# Single-residue edits to a nanobody against a DUF1488 family protein

## The starting design

The starting design was a 122-residue nanobody (VHH) directed at a DUF1488 family protein from Methylocystis heyeri. Every structure and outcome described here was computed, and none rests on a binding measurement.

Target sequence: MAGTLGAPGFRAFLVEIGPHAVGVVTQEDDGFRFCAFKNRFRALEDQLFDDPDAARSAALELHCSAGRELSALTSLATG

Starting nanobody, numbered sequentially rather than by an antibody scheme: QVQLVESGGGLVQAGGSLRLSCAASGSTLIPYINGWYRQAPGKQRELVAVIIGGVITIYADSVEGRSTISSDNAKNTVYLQLSSLKPEDTAVYYCNALIRVPGRPSEFWAYWGQGTQVTVSS

Predicted starting complex, target first:
């Protein structure tokens, strides 16, 4: 691992959904690498994102999949 | 200039225990987030444990109930205690530290250790 002597650390950002930290992205040469804190976000593990906002969007999509499942059930009941 | 030095790895028998340490030097700022990660050959890196603000802990499901992460700010050192070790715990364990960038509350400098090998034999 480079970056220990005479160099600054790598930029990193928490990925949060509401008040909950769901992961962290850490700067690499070609983007920001995601590390999940929770199993539900492991689909994103080790993915490279262009920026922290891209990672947050992907995490939000996964989070909202549970909401879409519930909404789909509701639509089936009404439709 | 921050250096993280892991220690406590090695070969252990299944059912045994290990305590990993991660000592930081080169900064007077206390990390806000400390974590332990592991990676076995050919497998995806995974979180083992993270401690946020020295208080909030999050554990991977695979080690919950048999691991403890803790920090000692006076020594600028983070510990990971693993017990009831299994062959699937075999991996290189990496510590990291996220230090707040002054004046930027949502941004951190991330530092990583070199890794320490843990090998669990049956």
């Amino acid at each position: 691992m480079a970056g220990t002597l005479g160099a600054p650390g790598f930029r990193a950002f928490l990925v949060e959904i509401g008040p909950h930290a769901v992961g962290v992205v850490t700067q690499e040469d070609d983007g920001f690498r995601f590390c999940a804190f929770k199993n539900r976000f492991r689909a994103l593990e080790d993915q490279l994102f262009d920026d922290p906002d891209a990672a947050r969007s992907a995490a939000l999509e996964l989070h909202c999949s549970a909401g879409r499942e519930l909404s789909a059930l509701t639509s089936l009941a009404t439709g | 200039q921050v250096q993280l030095v892991e220690s406590g790895g090695g070969l252990v028998q299944a059912g045994g225990s290990l305590r990993l340490s991660c000592a930081a030097s080169g900064s007077t700022l206390i990390p806000y987030i400390n974590g332990w990660y592991r990676q076995a050959p050919g497998k995806q890196r995974e979180l083992v444990a993270v401690i946020i603000g020295g208080v909030i802990t999050i554990y991977a499901d695979s080690v919950e109930g048999r691991s403890t992460i803790s920090s000692d700010n006076a020594k600028n050192t983070v510990y990971l205690q693993l017990s009831s070790l299994k062959p699937e715990d075999t991996a290189v364990y990496y510590c990291n530290a996220l230090i707040r960038v002054p004046g930027r509350p949502s941004e951190f400098w991330a530092y990583w250790g070199q890794g320490t090998q843990v090998t669990v034999s049956s």

The binder's CDR3 lay along a target strand, with backbone hydrogen bonds from binder Phe108 to target Ala12 and from binder Ala110 to target Phe10. Binder Leu47, Val50 and Ile58 gathered around target Phe37, while framework residues formed salt bridges with target Arg42, Glu45 and Asp46.

Each trial edited the binder and was compared with the parent sequence, meaning the best design up to that point.

## Trial 1: Tyr111Glu

Introducing Tyr111Glu gave a predicted decline in binding, and the edit was dropped. In CDR3, the tyrosine had rested against Pro8 and Gly9 of a target loop, whereas glutamate only grazed Pro8. A flexible, charged side chain probably covered this surface less well than a flat ring.

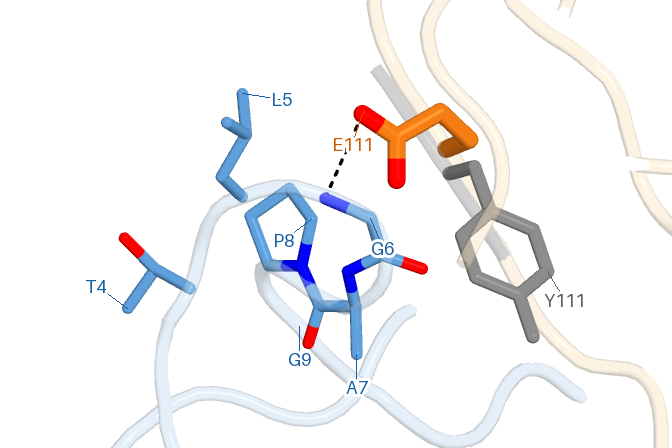
Tyr111Glu beside target Pro8 and Gly9, with the old side chain in gray, the new one in orange and target residues in blue. These views use one predicted model apiece and draw its polar contacts as dashes; some don't hold up in repeat predictions, and the text doesn't count them.

## Trial 2: Ser106Thr

Between the parent sequence and the Ser106Thr variant, neither was predicted to bind better, so the parent stayed. Both side chains at this CDR3 position only brushed target Ala12, Phe13 and Leu14. A new hydrogen bond elsewhere, from binder Gln44 to target Asp46, brought no evident benefit.

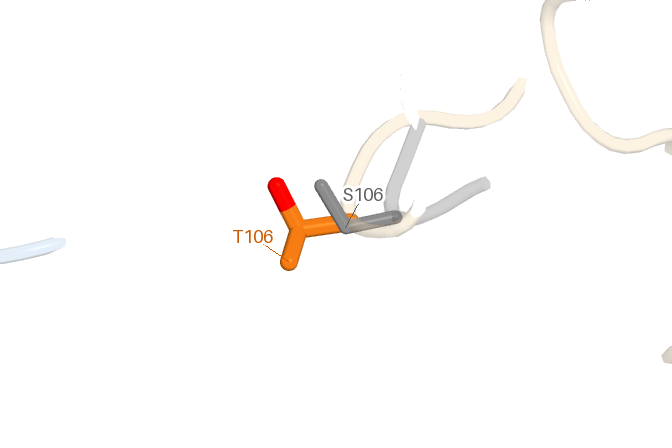
Ser106Thr, with no target residue near enough to be drawn.

## Trial 3: Glu107Asp

Glu107Asp was a probable impairment in the prediction and was not kept. Like glutamate, aspartate at this CDR3 position formed a salt bridge with target Arg11 and touched Phe13, and binder Tyr111 additionally reached target Gly6. The contacts did not explain the decline, though the shorter side chain may have strained the pairing.

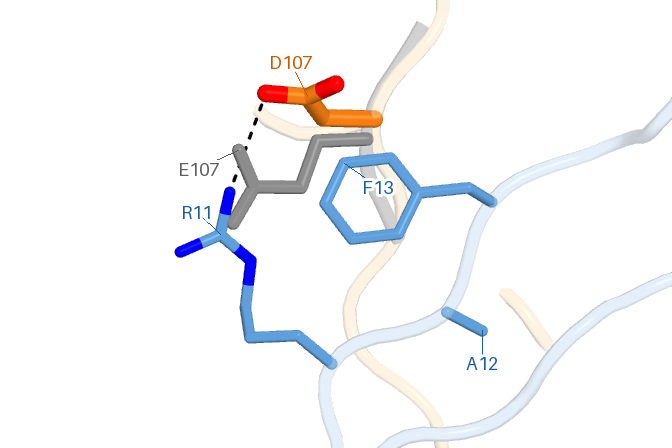
Glu107Asp with target Arg11, Ala12 and Phe13.

## Trial 4: Leu98Tyr

The net result of Leu98Tyr was that predicted binding was essentially unaffected, and the parent stayed. The larger CDR3 side chain retained target Ala12 and reached Val24. Binder Trp112 also met target Gly3, but binder Ile33 lost target Leu14, so gains and losses may have cancelled.

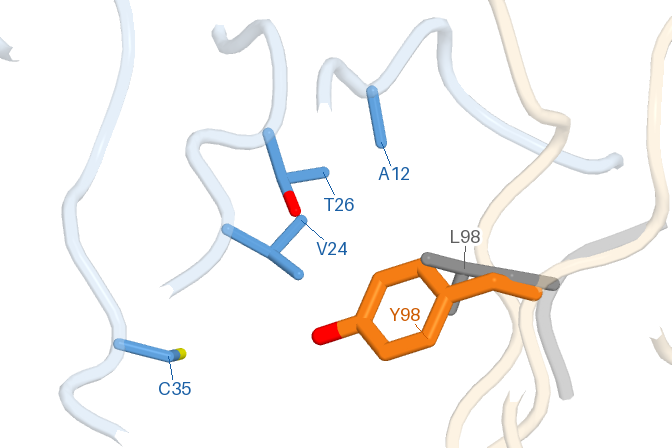
Leu98Tyr with target Ala12, Val24, Thr26 and Cys35.

## Trial 5: Ala110Met

The expected effect of Ala110Met on affinity was beneficial, and the variant became the parent sequence. Alanine had offered only its backbone hydrogen bond to target Phe10. Methionine preserved that bond and extended across target Ala12, Val24 and Thr26, while binder Leu98 lost contact with Ala12. The long, flexible, nonpolar side chain probably covered strand surface that a methyl group could not reach.

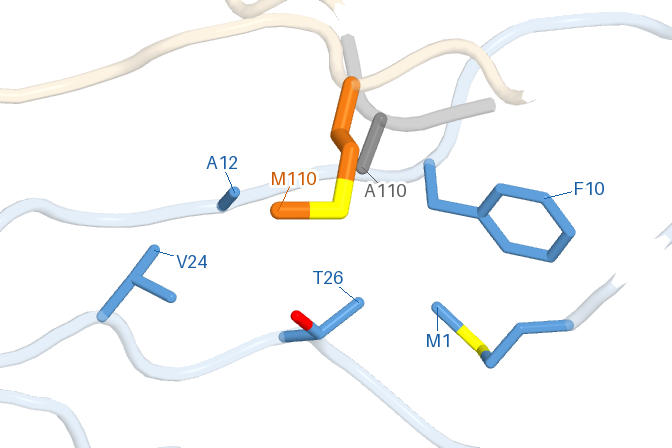
Ala110Met with target Phe10, Ala12, Val24 and Thr26.

## Trial 6: Trp109Ser

With Trp109Ser, the binder's affinity was predicted to rise, and the edit joined Ala110Met in the parent sequence. The CDR3 tryptophan had lain against target Gly9, Phe10 and Arg11, whereas serine only skimmed the first two. Reduced contact did not itself explain the gain. One possibility is that the bulky ring had hindered the fit of CDR3 along the strand.

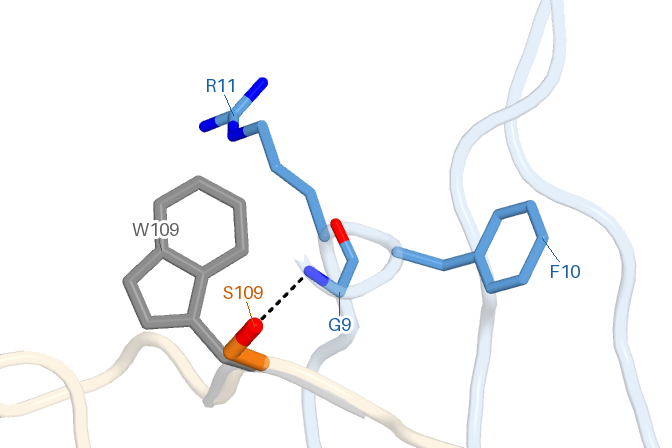
Trp109Ser with target Gly9, Phe10 and Arg11.

## Trial 7: Glu107Asp

Introducing Glu107Asp into the updated parent produced a large decline in predicted binding, and it was discarded. Glutamate had bridged to target Arg11 and lain against Phe13, but the variant could not be placed reliably on the target. Together with trial 3, this suggested that the length of the side chain mattered as well as its charge.

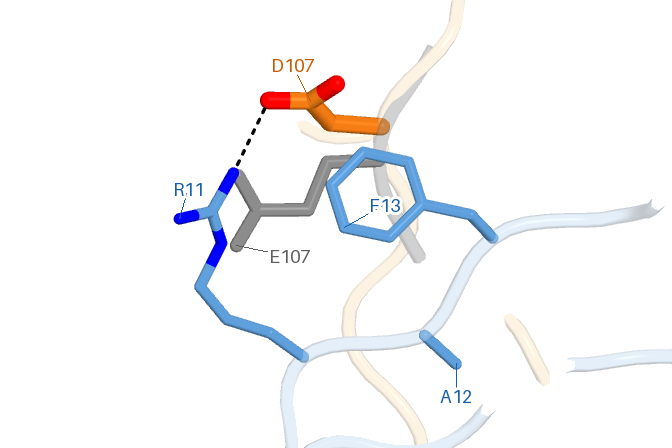
Glu107Asp with target Arg11, Ala12 and Phe13.

## Trial 8: Ser106Thr

Neither the parent sequence nor its Ser106Thr variant emerged as the better predicted binder, and the parent was retained. Threonine, like serine, made only glancing contact with target Ala12 and Phe13, apparently leaving its extra methyl group little to do.

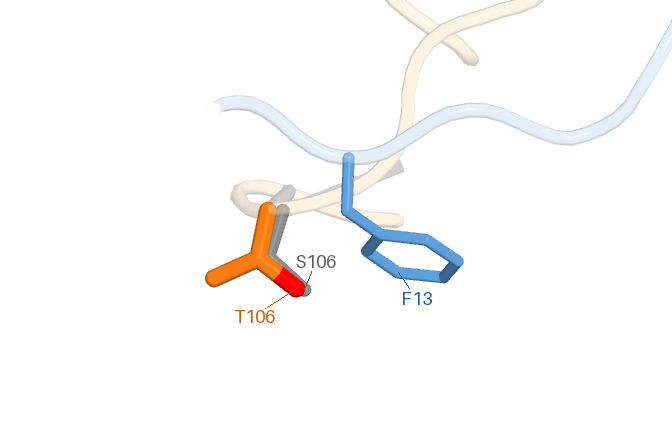
Ser106Thr near target Phe13.

## Trial 9: Tyr111Ser

Tyr111Ser was modelled as a large impairment and was dropped. Serine gave up the tyrosine's contact with target Pro8 and Gly9 and found no consistent replacement. Since both a charged and a small neutral residue had fallen short here, the missing ring was the likely common cause.

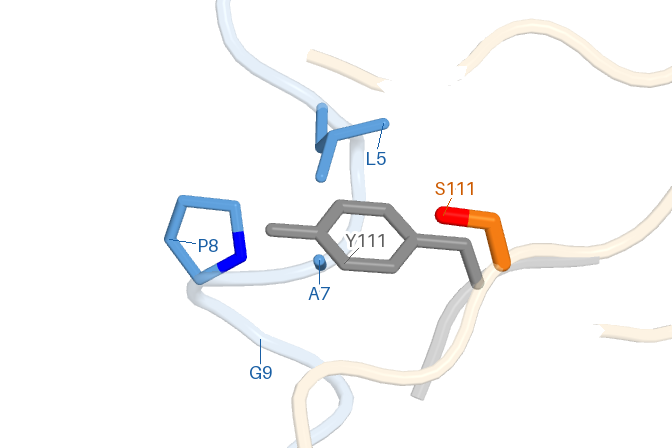
Tyr111Ser with target Leu5, Ala7, Pro8 and Gly9.

## Trial 10: Ile33Val

The result for Ile33Val was improved predicted binding, and the edit was added to the parent sequence. Valine in CDR1 maintained the isoleucine's contact with target Leu14. Binder Tyr32 and Leu98 now also met Leu14, and binder Ile52 reached target Phe37. Removing one carbon may have let the surrounding side chains settle closer while keeping the site nonpolar.

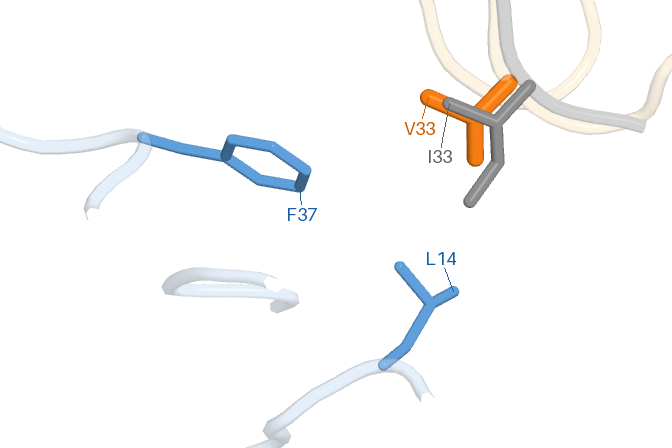
Ile33Val with target Leu14 and Phe37.

## Trial 11: Val33Thr

The expected effect of Val33Thr on affinity was strongly detrimental, so valine stayed. Threonine held no lasting contact with Leu14 or any other target residue. Binder Ile52 lost target Phe37 and binder Met110 lost target Ala12, although binder Leu98 gained target Val24. Threonine is close to valine in shape, which pointed to its hydroxyl as a poor match for this hydrophobic patch.

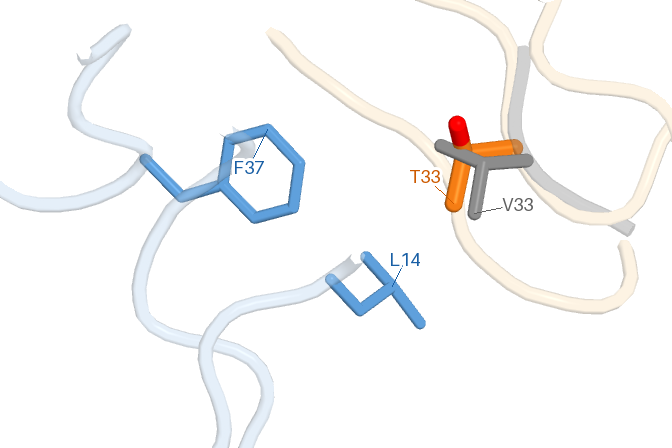
Val33Thr with target Leu14 and Phe37.

## Trial 12: Ser106Thr

With Ser106Thr in the current parent, affinity was predicted to hold steady, and the edit was not adopted. The position still only grazed target Ala12 and Phe13.

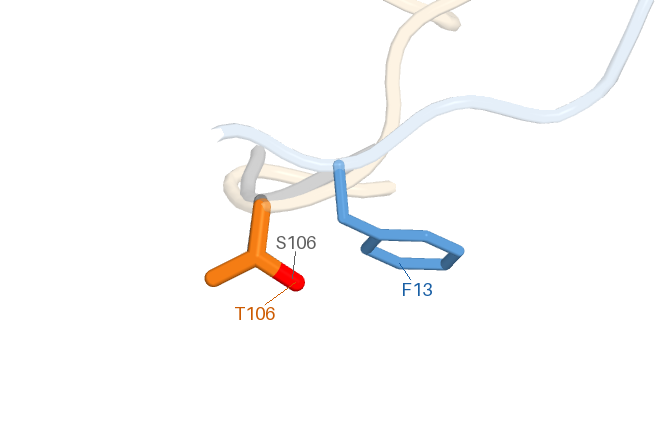
Ser106Thr near target Phe13.

## Trial 13: Ser106Asp

Introducing Ser106Asp gave no real shift in predicted binding, and serine remained. Aspartate made the same faint contacts with target Ala12 and Phe13. Its charge found no partner and was probably tolerated because the position lay at the edge of the interface.

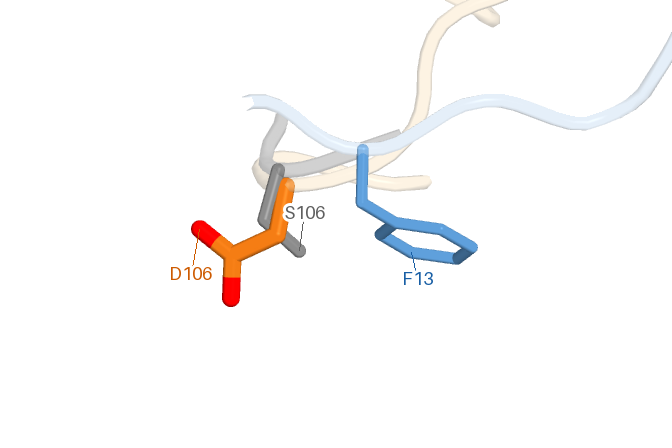
Ser106Asp near target Phe13.

## Trial 14: Phe108Trp

Of the parent sequence and the Phe108Trp variant, the parent was by far the better predicted binder and was kept. Tryptophan preserved the backbone hydrogen bond to target Ala12 and the contacts with Ala12 and Leu14, but the interface shifted elsewhere. Binder Val33 moved from target Leu14 to Phe37, while binder Leu47 and Ile58 both lost Phe37. New contacts from binder Leu47 to target Lys38 and from binder Tyr37 to the backbone of target Ala36 did not compensate. The larger ring may have levered the binder out of position.

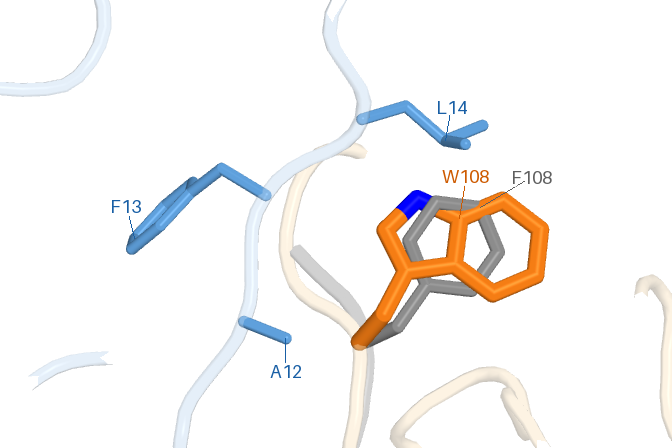
Phe108Trp with target Ala12, Phe13 and Leu14.

## Trial 15: Ser106Val

Ser106Val was predicted to make little difference and was not carried forward. Valine made firmer contact with target Phe13 than serine had, but this peripheral contact apparently counted for little.

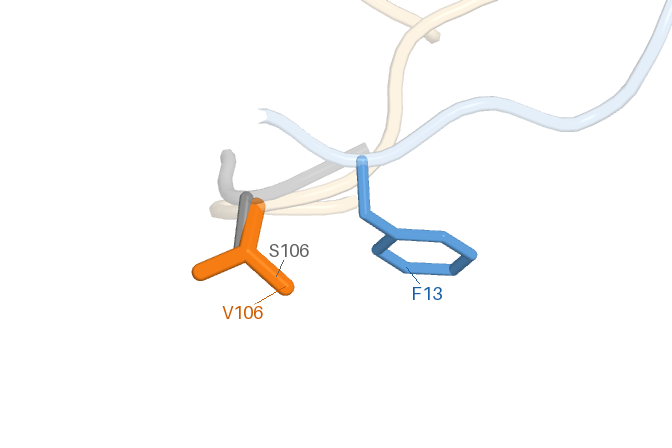
Ser106Val near target Phe13.

## Trial 16: Ile58Arg

The outcome of Ile58Arg was poorer predicted binding, and the parent stayed. In CDR2, isoleucine had lain against target Phe37 and Lys38. Arginine gained a hydrogen bond to the backbone of target Ala21, and binder Leu98 reached target Val24. However, the arginine lost Phe37 and put its positive charge beside Lys38, and these costs probably outweighed the gains.

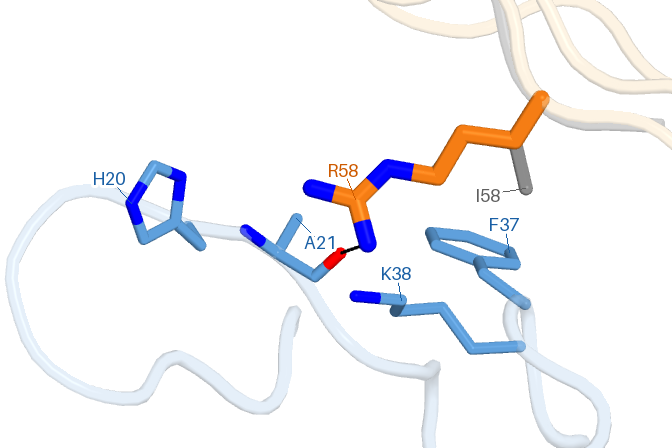
Ile58Arg with target Ala21, Phe37 and Lys38.

## Trial 17: Phe108Leu

No appreciable effect on affinity was expected from Phe108Leu, and phenylalanine was retained. Leucine kept the backbone hydrogen bond to target Ala12 and the nonpolar contacts with Ala12 and Leu14, although binder Leu98 lost Leu14. The site appeared to need moderate hydrophobic bulk, with or without a ring.

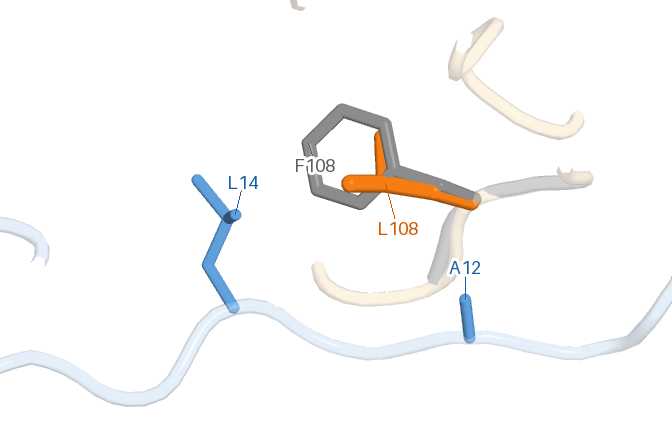
Phe108Leu with target Ala12 and Leu14.

## Trial 18: Phe108Arg

With Phe108Arg, affinity was predicted to fall sharply, and the edit was discarded. Phenylalanine had sat against target Ala12 and Leu14, whereas the variant yielded no trustworthy binding arrangement. A long, charged side chain was presumably ill suited to that nonpolar surface.

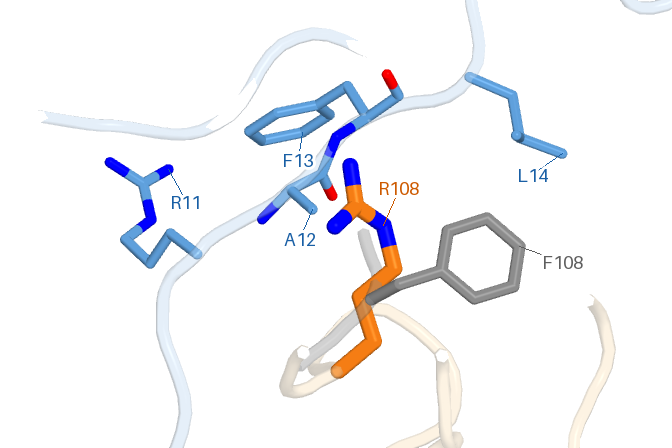
Phe108Arg, with the variant laid onto the earlier design's pose, beside target Arg11, Ala12, Phe13 and Leu14.

## The final design: Ile33Val+Trp109Ser+Ala110Met

The best design overall carried Ile33Val+Trp109Ser+Ala110Met. It was predicted to bind far better than the starting design, and its interface was modelled with confidence.

Final sequence: QVQLVESGGGLVQAGGSLRLSCAASGSTLIPYVNGWYRQAPGKQRELVAVIIGGVITIYADSVEGRSTISSDNAKNTVYLQLSSLKPEDTAVYYCNALIRVPGRPSEFSMYWGQGTQVTVSS

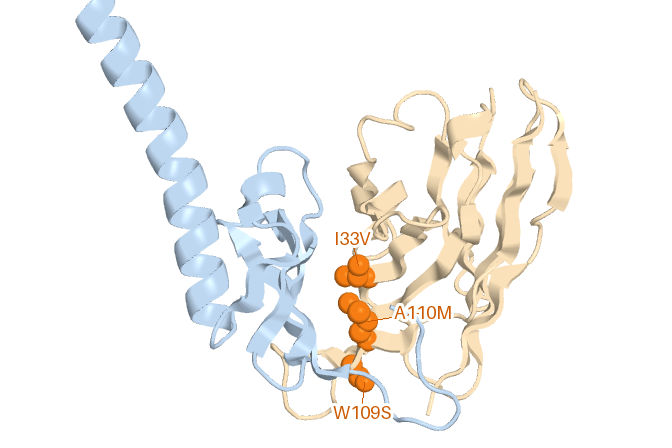
The final complex, with the target in pale blue, the binder in pale orange and the side chains that differ from the start as orange spheres.

## What the predictions favored

The predictions favored a CDR3 hydrogen-bonded through its backbone to target Phe10 and Ala12, with side chains of well-matched size. Binder position 110 did better with methionine reaching toward target Ala12 and Val24, and position 109 with serine in place of bulky tryptophan. Position 108 accepted phenylalanine or leucine against target Ala12 and Leu14. Position 107 preferred glutamate for the salt bridge to target Arg11, and position 111 preferred tyrosine over target Pro8 and Gly9. Position 106 was indifferent to every replacement tried.

Outside CDR3, the models favored nonpolar cover for target Leu14 and Phe37. Valine did best at binder position 33, and binder Leu47, Val50, Ile52 and Ile58 surrounded Phe37. The changes to avoid were a hydroxyl at 33, a positive charge at 58 beside target Lys38, a shortened acid at 107, excess bulk or a positive charge at 108, and loss of the ring at 111.